A glutamate on a helix of the target lay where the nanobody's CDR2 and CDR3 loops met, accepting hydrogen bonds from both. The target was the tRNA(fMet)-specific endonuclease VapC from Eubacteriales.

Target sequence: MKSNYICLDTSVFVKVLVEEEDSDKATSLMKNIIQSGQLIVLPSFAWAEVGTVLRKKRRRKELAIQEADDFWLEFRQFPGVEYLSDELLMDRAWKISRYFDMPTLYDAAFLAVAEIVKERTGEICEFWTADQRLVDQLNGRKDYVRWLKE

Starting nanobody: DVQLVESGGGLVQPGGSLRLSCAASGRTFSLLTMGWFRQAPGKEREFIGAISWLSGWTYYAVSEKGRFTISRDNSKNTLYLQMNSLRPEDTAVYYCAASDHPGGLREPEDYDYWGQGTLVTVSS

Predicted complex (target, then binder):
């Protein structure tokens, strides 16, 4: 049954904006999200992560100055994102990071969003990532996680 | 497969207005980034502006001074370029272009599909 909700890792969102390996898959996923009317739910810091990736690419001269500005505006003006920022997210992210012994909370917060959305709505919220390290670390233990490459 | 056909070109006096159209077929129109370029004699193809399929925002060449407006009608699969206050320097072949990638595309090599162009001549 198709959910109204989906969560995207920063790695996936960046591949929609910037031409990279597997951007064709990220673009196809995004077109399906739009056509299905799904709402993307993200942790409230996700805009800073996207912005940071774009800034790093600009500083490394992988993007022209105008390109980085344009991609930032694409992200900021896309209407299909909602941010989650309550205390349940913080505690769930802590528990997930501890369980997998993660070095930071950022990845765990995305997983926590997917879990909290499921709990609150009764609808599965898939979490899509292009980060192989994260997929390997999870070792198949979170059945809502989807790897973009597969 | 995307086919693009421009129309609306012609002769217009300085200070006049003209509206160009680009009819698209072959793919879902609302999921294409669509843009306008022009090429004056002896010059390279120049970006005018585009509209993104992802955000829906319309963006223009940095040098654009607000005389041109891009819009689209998804029910007719048509992209428009409204040109006002035309000058002899605007004389060029105007091209419609499209891409499967979202916005931020400002170079000809960023676009995968092209029309054959429509000539606009601004002359008294």
């Amino acid at each position: 049954m198709k959910s109204n909700y989906i969560c995207l890792d920063t790695s996936v969102f960046v591949k929609v904006l910037v031409e990279e390996e597997d951007s064709d898959k990220a673009t196809s996923l995004m077109k399906n999200i739009i056509q299905s009317g799904q709402l993307i739910v993200l942790p409230s810091f996700a805009w800073a992560e996207v912005g940071t990736v774009l800034r790093k690419k600009r500083r490394r001269k992988e993007l022209a100055i105008q390109e980085a500005d344009d991609f930032w505006l694409e992200f900021r003006q896309f209407p299909g994102v909602e941010y989650l920022s309550d205390e349940l997210l913080m505690d769930r992210a802590w528990k997930i990071s501890r369980y997998f012994d993660m070095p930071t909370l950022y990845d765990a917060a995305f997983l926590a969003v997917a879990e909290i959305v499921k709990e609150r709505t009764g609808e599965i919220c898939e979490f899509w990532t292009a980060d192989q390290r994260l997929v390997d670390q999870l070792n198949g233990r979170k059945d809502y996680v989807r790897w973009l490459k597969e | 497969d995307v086919q693009l056909v421009e129309s609306g070109g012609g002769l217009v006096q300085p200070g006049g207005s003209l509206r160009l159209s680009c009819a698209a077929s072959g793919r879902t129109f609302s999921l294409l980034t669509m843009g306008w370029f022009r090429q004056a004699p002896g010059k390279e193809r120049e970006f005018i502006g585009a509209i993104s399929w992802l955000s829906g925002w319309t963006y223009y060449a940095v040098s654009e001074k607000g005389r041109f407006t891009i819009s689209r009608d998804n029910s007719k699969n048509t992209l428009y370029l409204q040109m006002n206050s035309l000058r002899p320097e605007d004389t060029a072949v105007y091209y419609c272009a499209a891409s499967d990638h979202p916005g931020g595309l400002r170079e000809p090599e960023d676009y995968d599909y092209w029309g054959q162009g429509t000539l606009v001549t601004v002359s008294s």

That glutamate was Glu74, with residues numbered sequentially along each chain and not by an antibody scheme. All structures and binding effects were computed predictions, and none was measured. Each mutant was made from the best design so far, called the reference, and compared with it. The starting nanobody was the first reference.

## Ser55 to Asp

Ser55 in the binder's CDR2 hydrogen-bonded to target Glu74 and rested against Gln77. With Asp in its place, binding was expected to decrease sharply relative to the reference. No reliable complex emerged, plausibly because a hydrogen-bond donor had become a negative charge beside the glutamate.

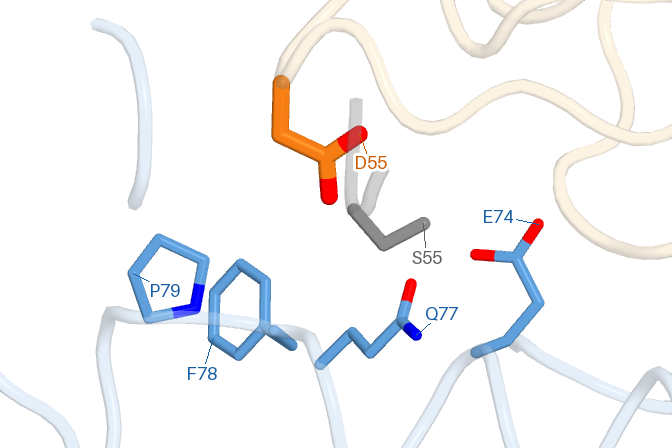
Ser55 to Asp, overlaid on the reference pose, with the old side chain gray, the new one orange, and target Glu74, Gln77, Phe78 and Pro79 blue. The close-ups each come from a single predicted structure, whose polar contacts are dashed; the discussion ignores those that don't recur across predictions.

## Ser55 to Met

The same serine, partner of target Glu74, was changed to Met. Here the substitution greatly lowered predicted binding, and the binder's placement was uncertain. Methionine is uncharged, so repulsion could not explain both results, whereas loss of the small hydroxyl side chain could.

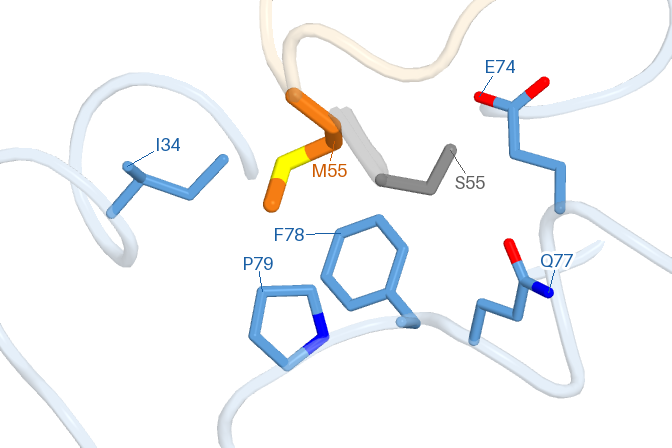
Ser55 to Met, with target Ile34, Glu74, Gln77 and Phe78.

## Gly104 to Gln

Gly104 in CDR3, which only grazed target Asp70, Phe71 and Glu74, became Gln. For modelled binding, this was strongly detrimental, and no convincing pose was found. A glycine with little contact may still occupy a spot too tight for a long side chain.

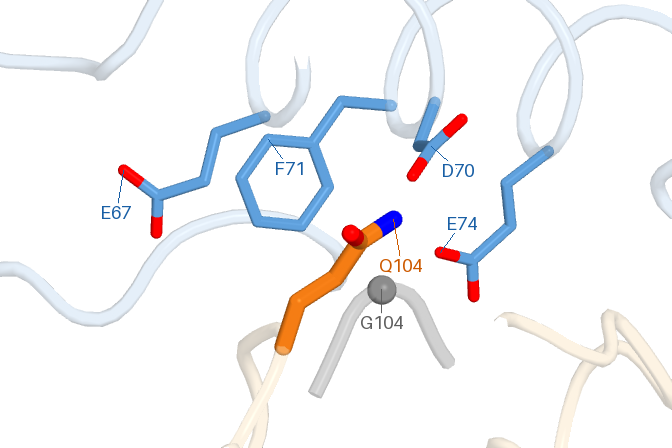
Gly104 to Gln, with target Glu67, Asp70, Phe71 and Glu74.

## Arg106 to Gln

Arg106 in CDR3 lay against target Gln66 and formed a salt bridge with Asp70. When the binder was modified to carry Gln there, its predicted affinity fell steeply. The mutant could not be placed with confidence, probably because the shorter, neutral amide could not replace the charge pair.

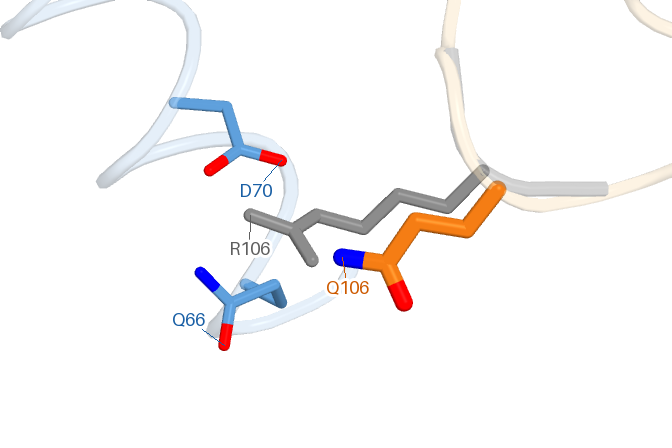
Arg106 to Gln, overlaid on the reference pose, with target Gln66 and Asp70.

## Trp53 to Phe

Trp53 in CDR2 covered target Thr27, Met30, Lys31 and Ile34 along a helix. Compared with the reference, Phe at this position produced looser predicted binding. The smaller ring reached only Lys31 and Ile34. Binder Leu31 gained contact with target Ile34, but this apparently did not make up for leaving Thr27 and Met30.

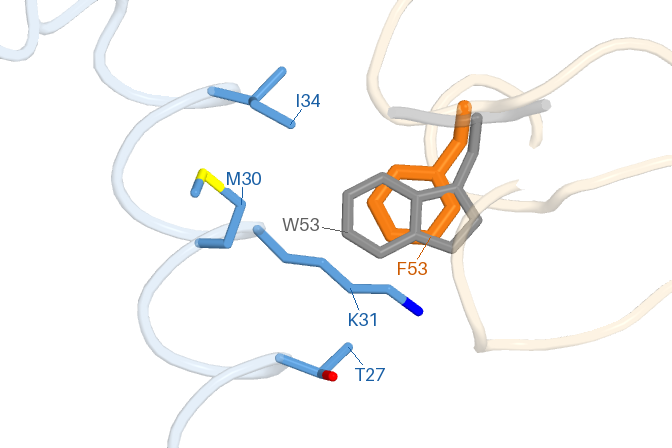
Trp53 to Phe, with target Thr27, Met30, Lys31 and Ile34.

## Arg106 to Tyr

Binder Arg106, the charged partner of target Asp70, was replaced by Tyr. Binding was expected to decrease relative to the reference.

The tyrosine touched target Gln66 and Glu67 and hydrogen-bonded to Asp70. Elsewhere, binder Tyr59 gained contacts with Asp70 and Glu74, while binder Trp57 left Asp70, and binder Leu31 and Asp100 lost their polar links to target Lys31. A neutral hydrogen bond seemed only a partial substitute for the salt bridge.

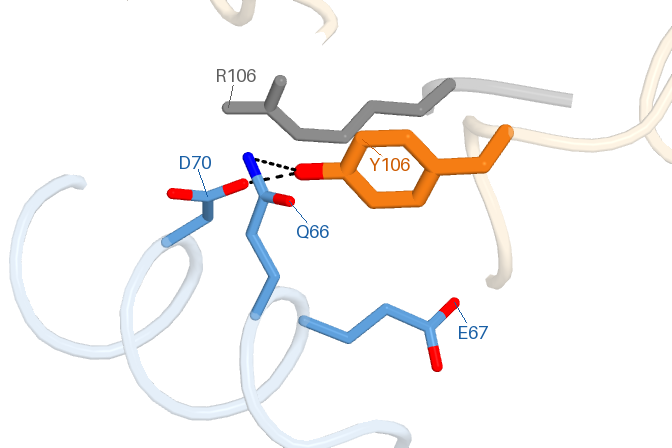
Arg106 to Tyr, with target Gln66, Glu67 and Asp70.

## Gly104 to His

Binder Gly104, at the fringe of target Asp70, Phe71 and Glu74, was changed to His. This substitution lowered computed binding by a wide margin and left no dependable pose. Like glutamine, the ring may have been too bulky for this part of the loop.

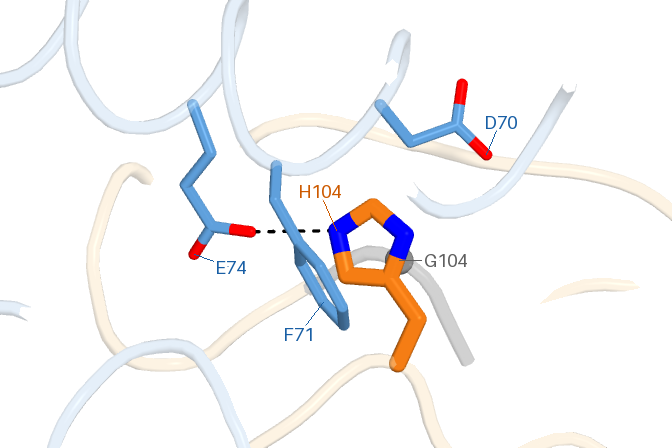
Gly104 to His, with target Asp70, Phe71 and Glu74.

## Ser55 to Val

Val replaced binder Ser55 next to target Glu74 and Gln77. For binding to the target, the change was predicted to be highly detrimental, and the bound arrangement was unresolved. Valine is compact but branched and has no hydroxyl, which again suggested a need for serine's hydrogen bond.

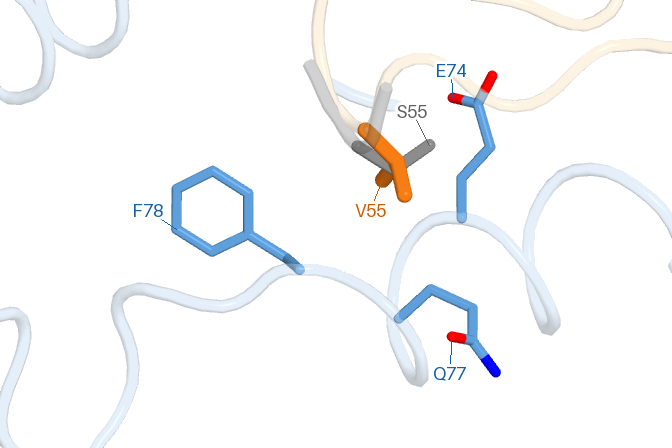
Ser55 to Val, with target Glu74, Gln77 and Phe78.

## Trp53 to Ser

Binder Trp53 spanned the target helix from Thr27 to Ile34. With the binder modified to Ser there, computed affinity fell drastically, and no trustworthy complex was obtained. The order of Trp, then Phe, then Ser suggested that this patch rewarded a broad hydrophobic surface.

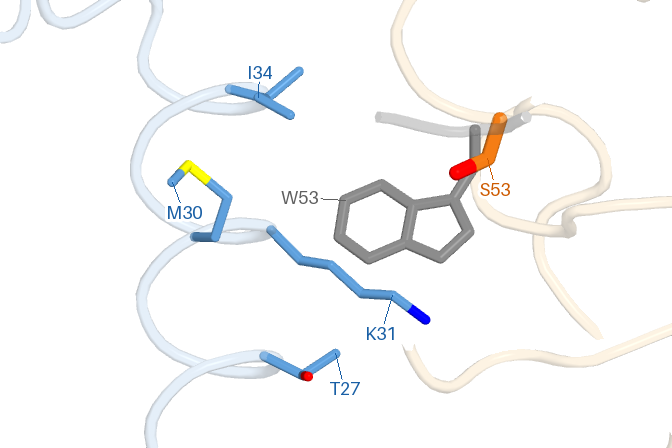
Trp53 to Ser, overlaid on the reference pose, with target Thr27, Met30, Lys31 and Ile34.

## Trp57 to His

Trp57 in CDR2 lay across target Asp70, Leu73, Glu74 and Gln77. His at this position produced tighter predicted binding than the reference, and the mutant became the new reference.

The histidine touched only Leu73. Binder Tyr59 gained a hydrogen bond to the backbone of target Asp70, and binder Trp53 and Leu54 reached target Val16. However, binder Leu31 and Asp100 lost their polar links to target Lys31, as did binder His101 to target Glu19. The smaller ring may have let its neighbours settle closer, though the mixed changes did not clearly explain the gain.

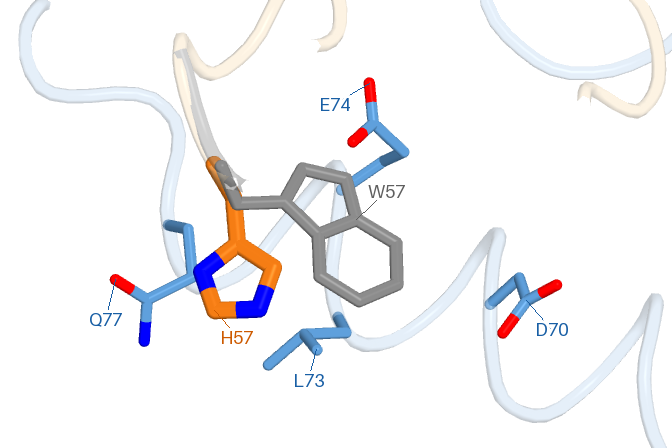
Trp57 to His, with target Asp70, Leu73, Glu74 and Gln77.

## Gly103 to Arg

In the His57 reference, Gly103 of CDR3 shared a backbone-to-backbone hydrogen bond with target Leu17. Once it became Arg, binding was expected to stay about level, and the substitution was not kept.

The arginine lay along target Val16 through Glu19 and Ser23, with a salt bridge to Glu19 and a hydrogen bond to Thr27. Binder Ser55 added a backbone hydrogen bond to target Glu74. These gains were perhaps offset as binder Trp53 parted from Val16 and binder Pro102 from Thr27.

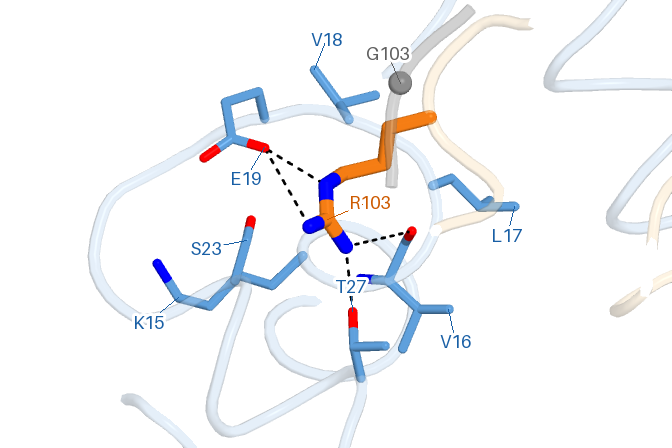
Gly103 to Arg, with target Val16, Leu17, Glu19, Ser23 and Thr27.

## Gly104 to Ser

Binder Gly104, now just brushing target Phe71, was changed to Ser. Here the substitution kept predicted binding roughly steady, so the glycine stayed. The serine touched and hydrogen-bonded to target Glu67 without evident benefit. Small size probably made it tolerable, although Gln and His had been tried in a different reference.

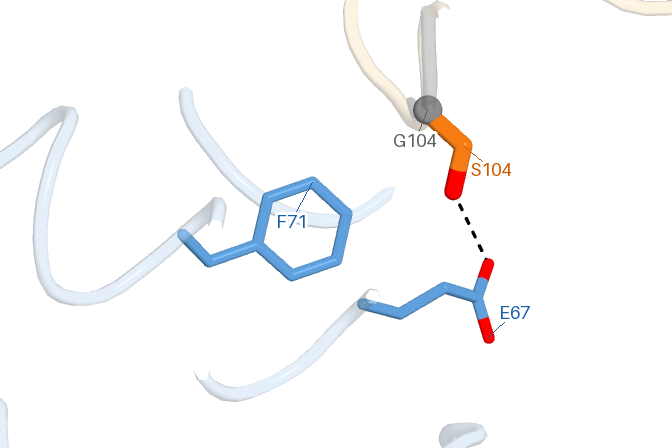
Gly104 to Ser, with target Glu67 and Phe71.

## His57 to Met

Binder His57, resting on target Leu73, was replaced by Met. For modelled binding, this was essentially neutral, and His57 was retained.

The methionine touched Leu73 and Gln77. Polar links to target Lys31 returned and one to Glu74 appeared, while some contacts with target Val16, Leu17 and Thr27 disappeared. Since His and Met fared alike, being smaller than Trp may have mattered more than their particular chemistry.

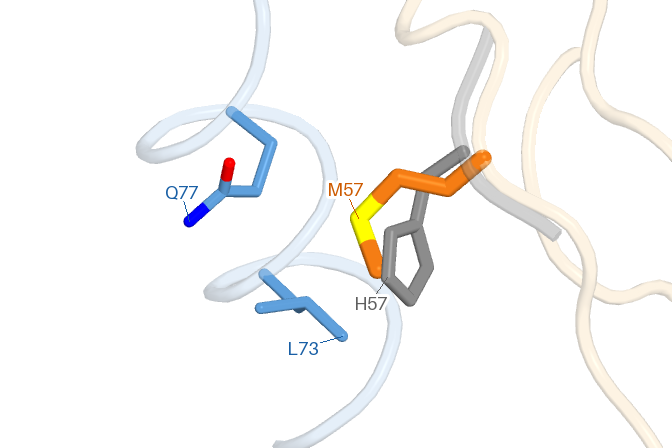
His57 to Met, with target Leu73 and Gln77.

## Ser55 to Gly

Binder Ser55 still hydrogen-bonded to target Glu74 and touched Gln77. When it was trimmed to Gly, predicted affinity fell heavily, and the pose became unreliable. Glycine adds no bulk, so crowding could not account for every loss here. The missing hydroxyl was the likeliest common cause.

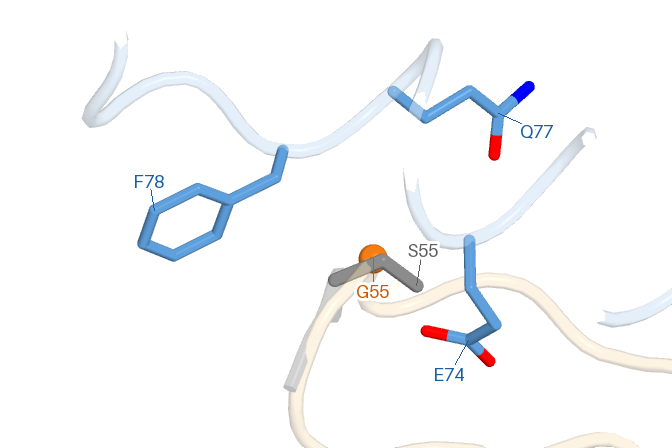
Ser55 to Gly, with target Glu74, Gln77 and Phe78.

## Pro102 to Val

Pro102 in CDR3 sat against target Val16 and Thr27. Compared with the reference, Val produced tighter computed binding, and it was carried forward with His57.

The valine contacted target Val16 and Leu17, and backbone hydrogen bonds formed from binder Leu31 to target Lys31 and from binder Ser55 to target Glu74. Its branched side chain may have suited the nonpolar patch, or removing the proline ring may have relaxed the loop.

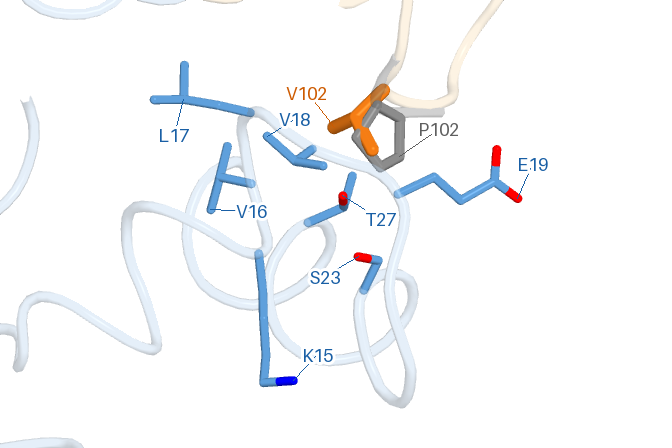
Pro102 to Val, with target Val16, Leu17, Ser23 and Thr27.

## Gly103 to Arg beside Val102

Binder Gly103, still bonded through its backbone to target Leu17, was again changed to Arg. In this setting, binding was expected to increase relative to the reference, and the substitution was kept.

The arginine made its earlier contacts, including those with target Glu19 and Thr27, and added a salt bridge to Asp24 and a hydrogen bond to the Ser23 backbone. Only binder position 102 differed between the two attempts, so valine probably allowed the arginine to sit better between the acidic residues.

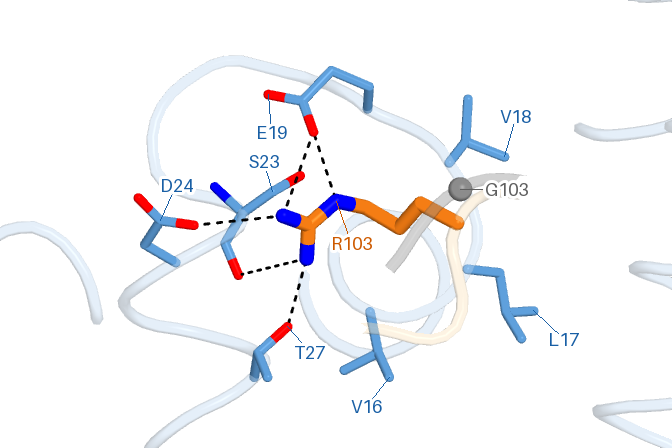
Gly103 to Arg, with target Val16, Leu17, Glu19, Ser23, Asp24 and Thr27.

## The best design and what the predictions favored

The best design combined Trp57 to His, Pro102 to Val and Gly103 to Arg. It was predicted to bind far better than the start, with a confidently modelled interface.

Its sequence: DVQLVESGGGLVQPGGSLRLSCAASGRTFSLLTMGWFRQAPGKEREFIGAISWLSGHTYYAVSEKGRFTISRDNSKNTLYLQMNSLRPEDTAVYYCAASDHVRGLREPEDYDYWGQGTLVTVSS

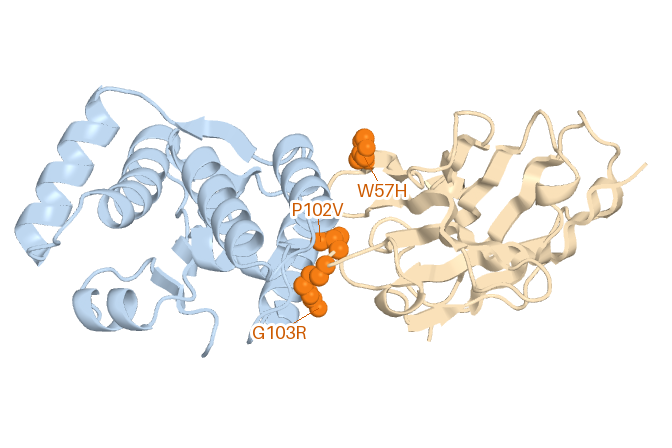
The whole final complex, with the target pale blue, the binder pale orange and the side chains that differ from the start as orange spheres.

Around target Asp70 and Glu74, the predictions favored hydrogen-bond donors and positive charge. Binder Ser55 tolerated none of the replacements tried, and Arg106 outperformed both neutral alternatives opposite Asp70. Binder Ser52 and Tyr59 also bonded to Glu74 but were never varied. Beside target Leu73, a medium-sized His or Met at binder position 57 was preferred to Trp.

On the other side of the site, the predictions favored a large aromatic at binder position 53, against target Met30 and Ile34, and Val over Pro at 102, against target Val16. Arg at binder position 103 paired with target Glu19 and Asp24, but helped only once Val102 was present, so a neutral substitution could be worth revisiting after a neighbour changed.

The changes to avoid, by these predictions, were removing the hydroxyl at binder position 55, shrinking the ring at 53, neutralizing the charge at 106, and placing a bulky side chain at 104.